# Editing a minibinder against a Bacillota acetyltransferase

Target, an acetyltransferase from Bacillota: MEDKLEYKITYGKENFTDARLIRQHVFVEEQGFENEFDEIDEYAYHLVIYQNDKAIATGRMYEKDQETMILGRIATIKECRKIGLGSKIVLRLENEAKQLGYITTQLSAQQRAQGFYEKLGYQTQGEVYYDEWCPHVTMEKLL

Starting binder: SREELLALLGELRRAKREAFPDSTSDPSRELSRGIFSGRITSPEDMERALREAGDYDALAVLRAIRQ

Computed backbone of the complex, before any changes:
């Protein structure tokens, strides 16, 4: 039997707890980022994937401009990383952005994850830059 | 439903961009906040929210979509 995945989208800080906890665990505790949470969370869409009522992956998106949605904060809990949840998060956010009338998605990828996003149809835009110690590159996809 | 309201918001965004390309107002945050909080549960609620925000370009577009 294949476990059922449930997708939940919320807006702003309403029902933000599960997304916050995953991001705290993955980005702050595991990866050591110090500036994980910002005011963008107040006007972003937050996606959480649940398996058997357990929150196992998250991502967020917010408007850059009238045509572009920014994706970010994409994380999967460690024990669930073998089943492609990262791509499920990205693809679901893309579909939601398209239904909301946006035509482009953009994201800041950790450089070592560039290949992952390329397989999803993203192309690099601009130069590598650093977020704390971690090199990043901006990537973009036409929806 | 919430899905239907979000789809209507998407249609509104697309149509407003075409009808008013120079408009600086963006109703998405207020409408999303209302939809997810339960304050907006119908297209009529969306019209009311746009009127209260003074976004008359978006209101005109939404009314045109609904005809």
């Amino acid at each position: 039997m294949e476990d059922k995945l449930e997708y939940k989208i919320t807006y702003g800080k309403e029902n933000f707890t599960d997304a916050r906890l995953i991001r705290q665990h993955v980005f702050v505790e595991e990866q050591g980022f110090e500036n994980e949470f910002d005011e963008i969370d107040e006007y972003a869409y937050h996606l959480v994937i649940y398996q058997n009522d357990k929150a196992i992956a998250t991502g967020r998106m917010y408007e850059k401009d009238q045509e572009t949605m920014i994706l970010g904060r994409i994380a999967t809990i460690k024990e669930c990383r073998k089943i492609g949840l990262g791509s499920k998060i990205v693809l679901r956010l893309e579909n939601e952005a398209k239904q909301l009338g946006y035509i482009t998605t953009q994201l800041s990828a950790q450089q070592r994850a560039q290949g992952f996003y390329e397989k999803l149809g993203y192309q690099t835009q601009g130069e590598v830059y650093y977020d704390e110690w971690c090199p990043h590159v901006t990537m973009e996809k036409l929806l | 439903s919430r899905e239907e309201l979000l789809a209507l918001l998407g249609e509104l965004r697309r149509a407003k961009r075409e009808a008013f390309p120079d408009s600086t107002s963006d109703p998405s945050r207020e409408l999303s906040r209302g939809i997810f909080s339960g304050r907006i549960t119908s297209p009529e609620d969306m019209e009311r929210a746009l009127r209260e925000a003074g976004d008359y370009d978006a209101l005109a577009v939404l009314r045109a979509i609904r005809q």

All structures and outcomes here are computed predictions, not measurements.

## Mutant 1

Q: Suppose the binder takes A7N+G10I+R29V. Is that an upgrade?

A: No, a predicted downgrade. The binder settles into a different pose. Its positions 7 and 10 leave the area around target Q99: N7 hydrogen-bonds to the backbone of target Y11, and I10 rests against target I9, T10 and Y45. Binder position 29 trades target Y43 for G101. No single edit can be blamed, and the starting design remains the parent, the best so far.

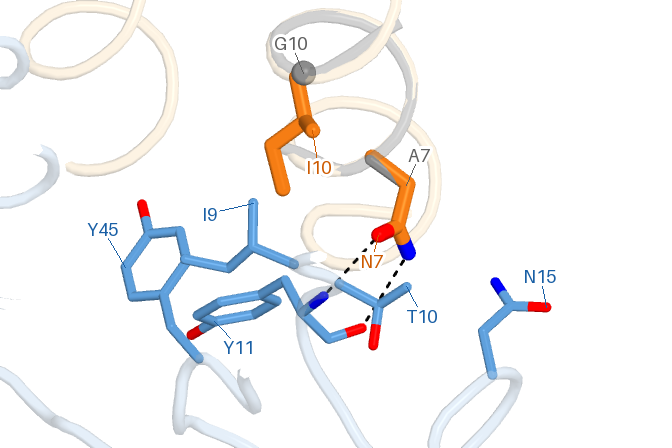
G10I+A7N near target I9, T10, Y11 and Y45, with the old binder laid onto the new pose, old side chains gray, new ones orange and target residues blue. These views use one predicted model apiece and draw its polar contacts as dashes; the discussion ignores those that don't recur across predictions.

## Mutant 2

Q: How does R13M alter recognition of the target?

A: Predicted recognition worsens sharply. In the binder's first helix, R13 forms a salt bridge with target E63, hydrogen-bonds to the backbones of Q66 and L100, and leans on Y102. With methionine, no reliable pose emerges, plausibly because it supplies neither the charge nor the hydrogen-bond donors.

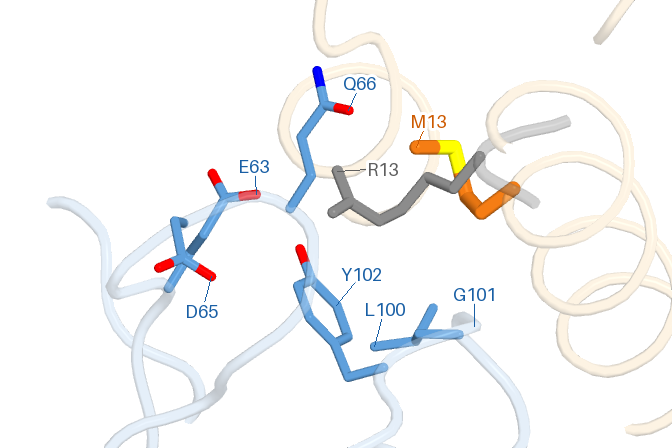
R13M with target E63, Q66, L100 and Y102.

## Mutant 3

Q: Would R29I disrupt binding?

A: Yes, severe disruption is predicted. R29, in the binder's second helix, lies against target Y43, while the mutant cannot be placed with confidence. A long, flexible arginine may suit that aromatic ring better than a short, branched side chain.

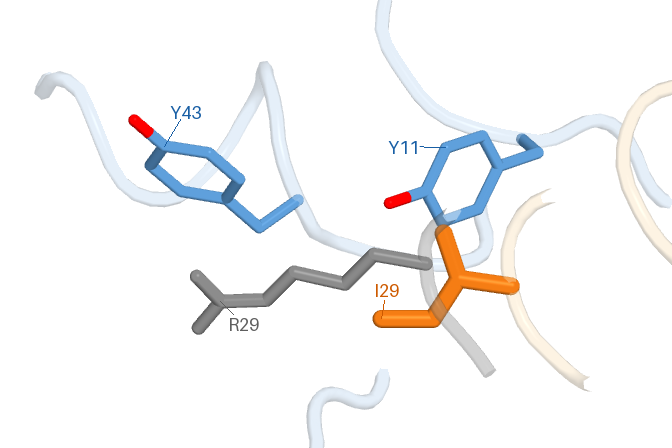
R29I with target Y11 and Y43.

## Mutant 4

Q: Is the P27F mutant a stronger or weaker binder than the parent?

A: Much stronger, by prediction. Neither residue keeps steady contact with the target. Elsewhere, binder R14 now meets target G101 and binder S28 hydrogen-bonds to target E63, while binder R13 loses its bond to the target Q66 backbone and binder S32 its packing against target Y45. The effect seems indirect, perhaps a resettling of the start of the second helix. P27F is carried forward.

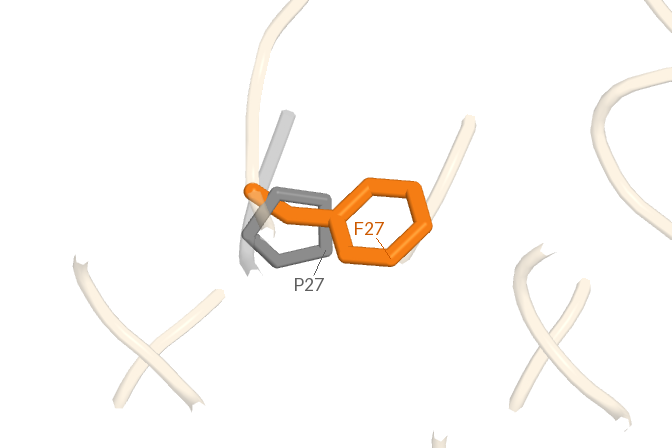
P27F, with no target residue near enough to draw.

## Mutant 5

Q: Weaker or stronger: the binder with R17K?

A: Much weaker, as modelled. From the first helix, R17 hydrogen-bonds to the backbones of target Q66 and G101 and touches E67 and I103. Lysine trades all this for a salt bridge with target E67, and binder S28 loses its bond to target E63. Since the charge is retained, arginine's forked, multi-donor tip probably matters.

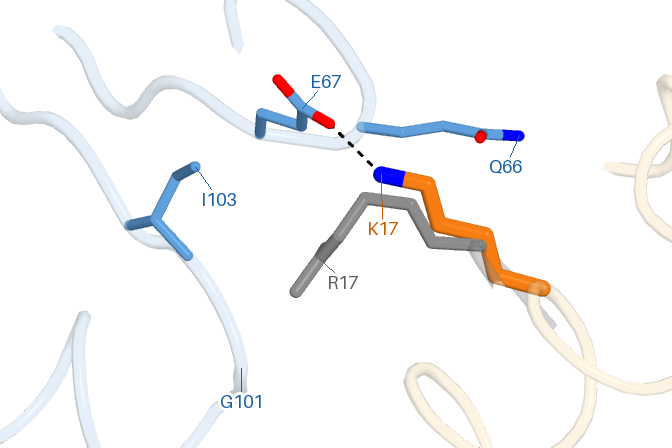
R17K with target Q66, E67, G101 and I103.

## Mutant 6

Q: Is G10R+R29F+F36R likely to hurt the interaction?

A: Yes, it is predicted to hurt badly. In the parent, G10 sits close to target Q99 through G101, R29 meets target Y43, and F36 covers target I9, T10, Y11 and Y45. The mutant has no dependable pose. Crowding at binder position 10 or lost packing could be responsible, but the edits cannot be separated.

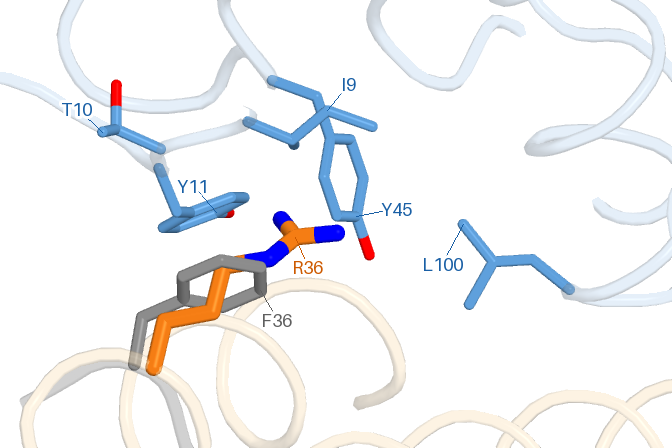
F36R, laid onto the parent's pose, with target I9, T10, Y11 and Y45.

## Mutant 7

Q: Suppose the binder takes R14T. Is that an upgrade?

A: No, a computed downgrade. R14, in the first helix, rests against target G101, which threonine only grazes. The shorter side chain probably lacks the reach to cover this loop.

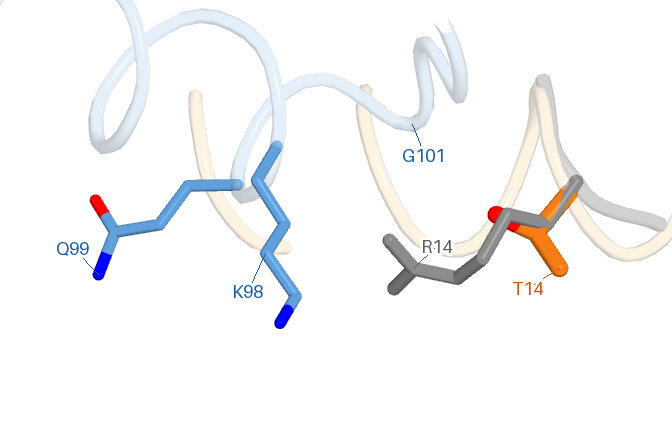
R14T with target K98, Q99 and G101.

## Mutant 8

Q: How does D26N alter recognition?

A: Predicted recognition improves. Binder D26, in the loop before the second helix, holds a negative charge near the likewise negative target E63. Asparagine, similar in size but neutral, hydrogen-bonds to target E63 and Q66. Replacing repulsion with these bonds apparently outweighs two losses: binder R13's salt bridge to target E63 and binder S23's backbone bond to target Q66. D26N joins P27F in the parent.

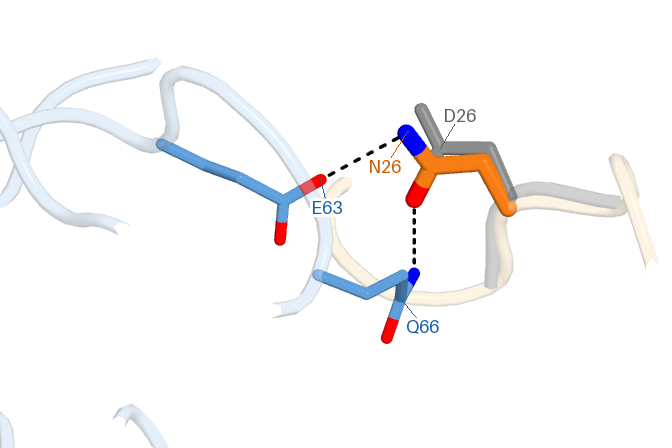
D26N with target E63 and Q66.

## Mutant 9

Q: Would R29I disrupt binding in this newer parent?

A: Yes, modelled binding suffers greatly. Isoleucine still touches target Y43, as arginine does, but binder N26 loses its hydrogen bond to target E63. Simply touching the tyrosine seems insufficient, and arginine's charge or length may count too.

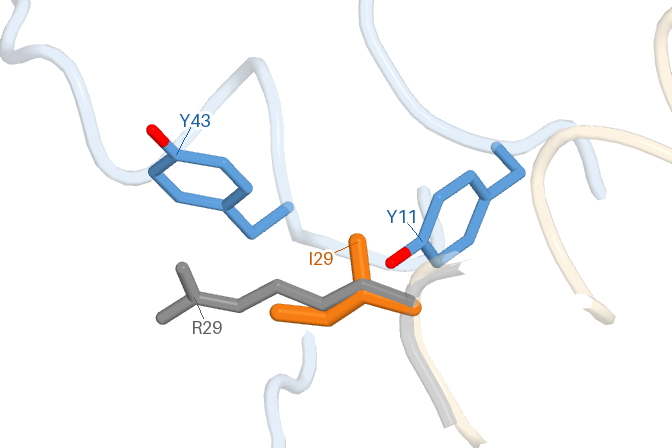
R29I beside target Y11 and Y43.

## Mutant 10

Q: Is the R13L mutant stronger or weaker than the parent?

A: Weaker, by prediction. Here R13 hydrogen-bonds to target Q66, Y102 and the L100 backbone. Leucine fits against target Q66, G101 and Y102 but makes none of those bonds, and binder N26 and S28 both lose theirs to target E63. New second-helix contacts with target Y11 and Y45 apparently cannot replace that polar network.

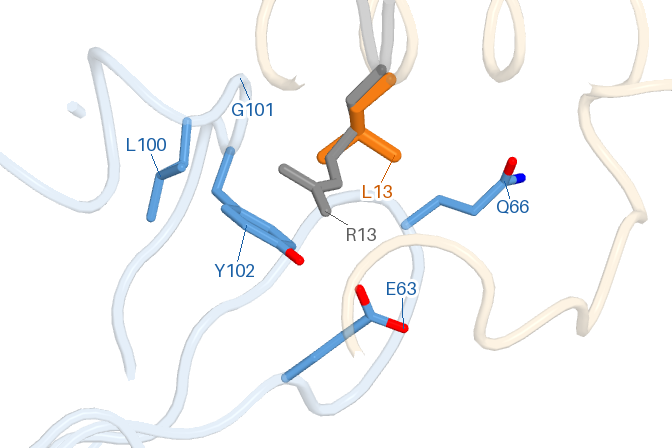
R13L with target E63, Q66, G101 and Y102.

## Mutant 11

Q: Weaker or stronger: the binder with R13S?

A: Far weaker, as computed. Serine only brushes target Q66 and L100, giving up arginine's hydrogen bonds and its packing against target G101 and Y102. Binder N26 and S28 again lose their bonds to target E63. Polarity without reach seems of little use here.

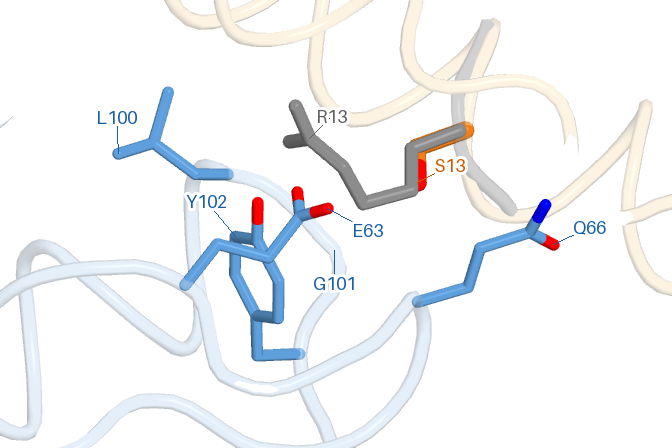
R13S with target Q66, L100, G101 and Y102.

## Mutant 12

Q: Is E4R+D22N+S32T likely to hurt the interaction?

A: No, it is predicted to help. Binder positions 4 (first helix) and 22 (loop) make no lasting target contact before or after. In the second helix, T32 keeps serine's contact with target Y11 and hydrogen bond to Y45, and adds packing against Y45. The extra methyl group may help, as may a more positive binder facing an acidic target, but no edit is isolated. All three enter the parent.

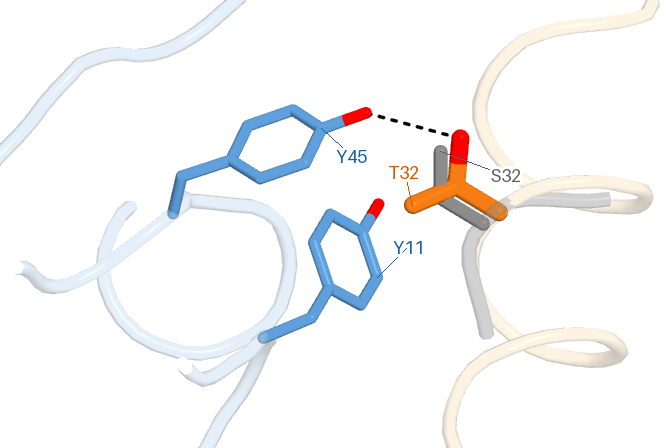
S32T with target Y11 and Y45.

## Mutant 13

Q: Suppose the binder takes L9P+K16F+R29Q. Is that an upgrade?

A: No, a steep predicted downgrade. The parent's L9 and K16 only skim target L100 and Q66, respectively, while its R29 lies against target Y43. The mutant finds no convincing placement. Proline may break the first helix, and losing R29 may add to the damage, though each edit's share is unknown.

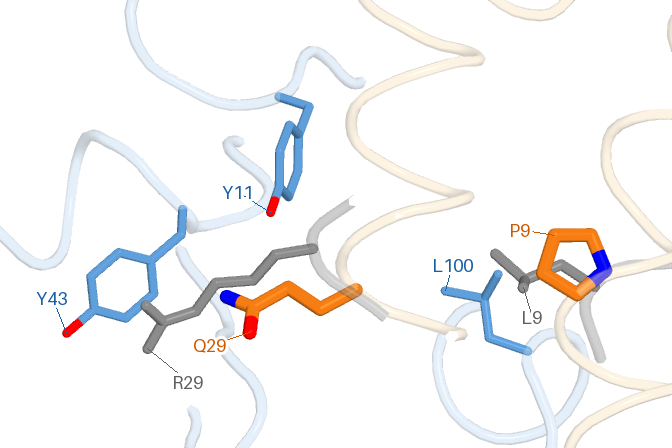
R29Q+L9P, laid onto the parent's pose, with target Y11, Y43 and L100.

## Mutant 14

Q: How does T32V alter recognition?

A: Modelled recognition worsens. Valine has nearly threonine's shape and still sits against target Y11 and Y45, but lacks the hydroxyl that bonds to Y45. This close comparison suggests that the hydrogen bond itself contributes.

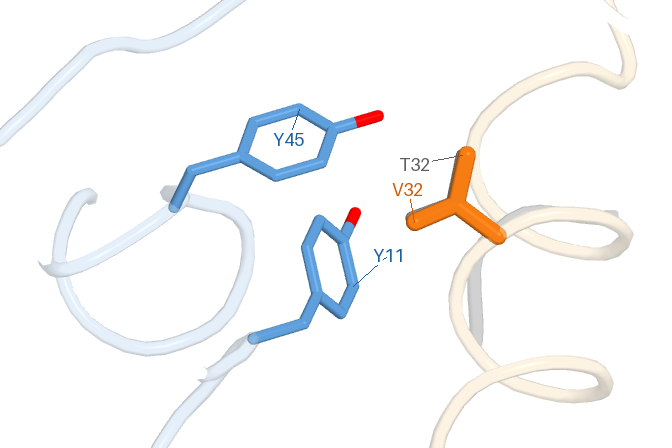
T32V with target Y11 and Y45.

## Mutant 15

Q: Would S28T disrupt binding?

A: Yes, a large loss is predicted. S28, early in the second helix, hydrogen-bonds to target E63, whereas threonine hardly meets target E63 or Y102. Binder R13 also shifts, regaining its bonds to target E63 and the Q66 backbone but losing its G101 contact and Y102 hydrogen bond. The added methyl may keep the hydroxyl from lining up.

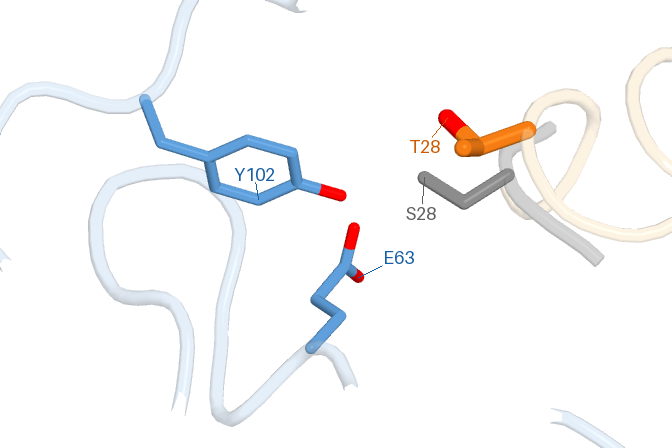
S28T with target E63 and Y102.

## Mutant 16

Q: Is the G10S mutant stronger or weaker than the parent?

A: Much weaker, by prediction. Glycine makes only glancing contact with target Q99 through G101, while serine bonds to the backbones of Q99 and G101 and touches L100. However, binder L6 loses contact with target L100, binder R13 with target G101, and binder N26 loses its bond to target E63. Even a small side chain may nudge the first helix out of place.

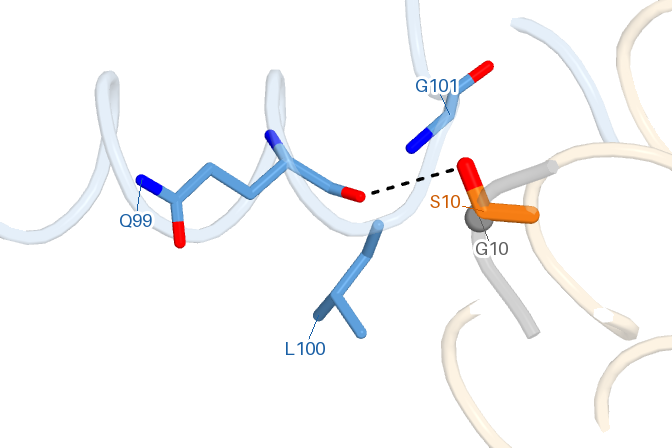
G10S with target Q99, L100 and G101.

## Mutant 17

Q: Weaker or stronger: the binder with R13W?

A: Far weaker, as modelled. R13 hydrogen-bonds to target Y102 and the L100 backbone while nestling against G101 and Y102. Tryptophan yields no trustworthy pose, probably because its rigid rings cannot reproduce arginine's fit and bonding.

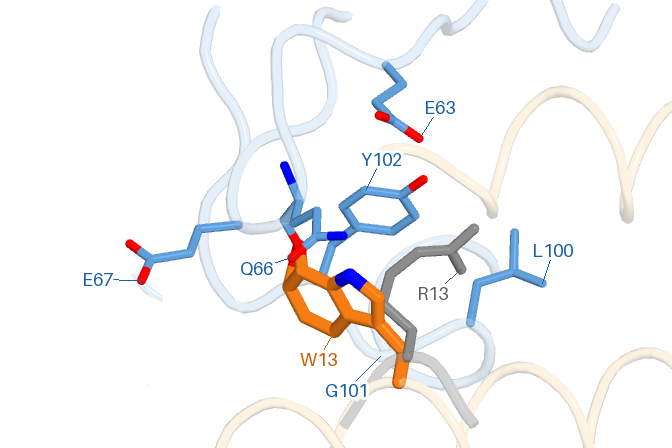
R13W with target Q66, L100, G101 and Y102.

## What this target wants

The best design carries E4R+D22N+D26N+P27F+S32T. Its interface is confidently modelled, and it is predicted to bind far better than the start.

Final binder: SRERLLALLGELRRAKREAFPNSTSNFSRELTRGIFSGRITSPEDMERALREAGDYDALAVLRAIRQ

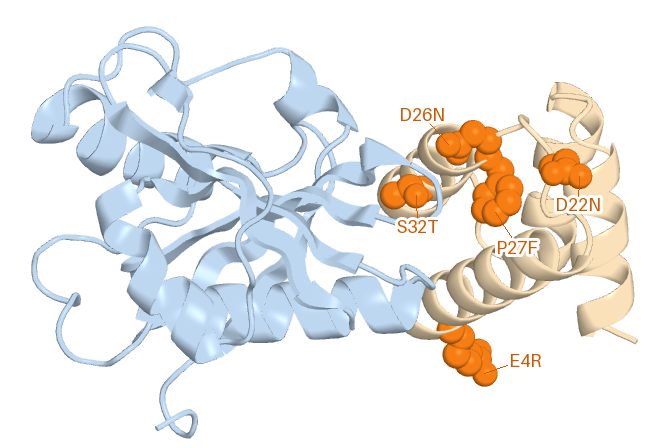
The final complex, with the target pale blue, the binder pale orange and side chains that differ from the start as orange spheres.

In the binder's first helix, the predictions favor arginines at 13, 14 and 17, long hydrogen-bond donors that reach the target backbone at Q66, K98, L100 and G101. Glycine at 10 appears to leave room for binder L6 to meet target L100.

Facing target E63, they favor small, neutral donors: asparagine at binder position 26 and serine at 28. Between them, phenylalanine is preferred to proline, although no direct contact explains why.

Along the second helix, they favor arginine at 29 against target Y43 and a hydroxyl at 32 for target Y45. Binder R33 rests on target Y11, and binder F36 covers the patch formed by target I9, T10, Y11 and Y45, though neither is tested alone.

The predictions argue against negative charge beside target E63, added bulk at binder positions 10 and 28, and replacing the arginines at 13, 14, 17 or 29, even with something as similar as lysine at 17.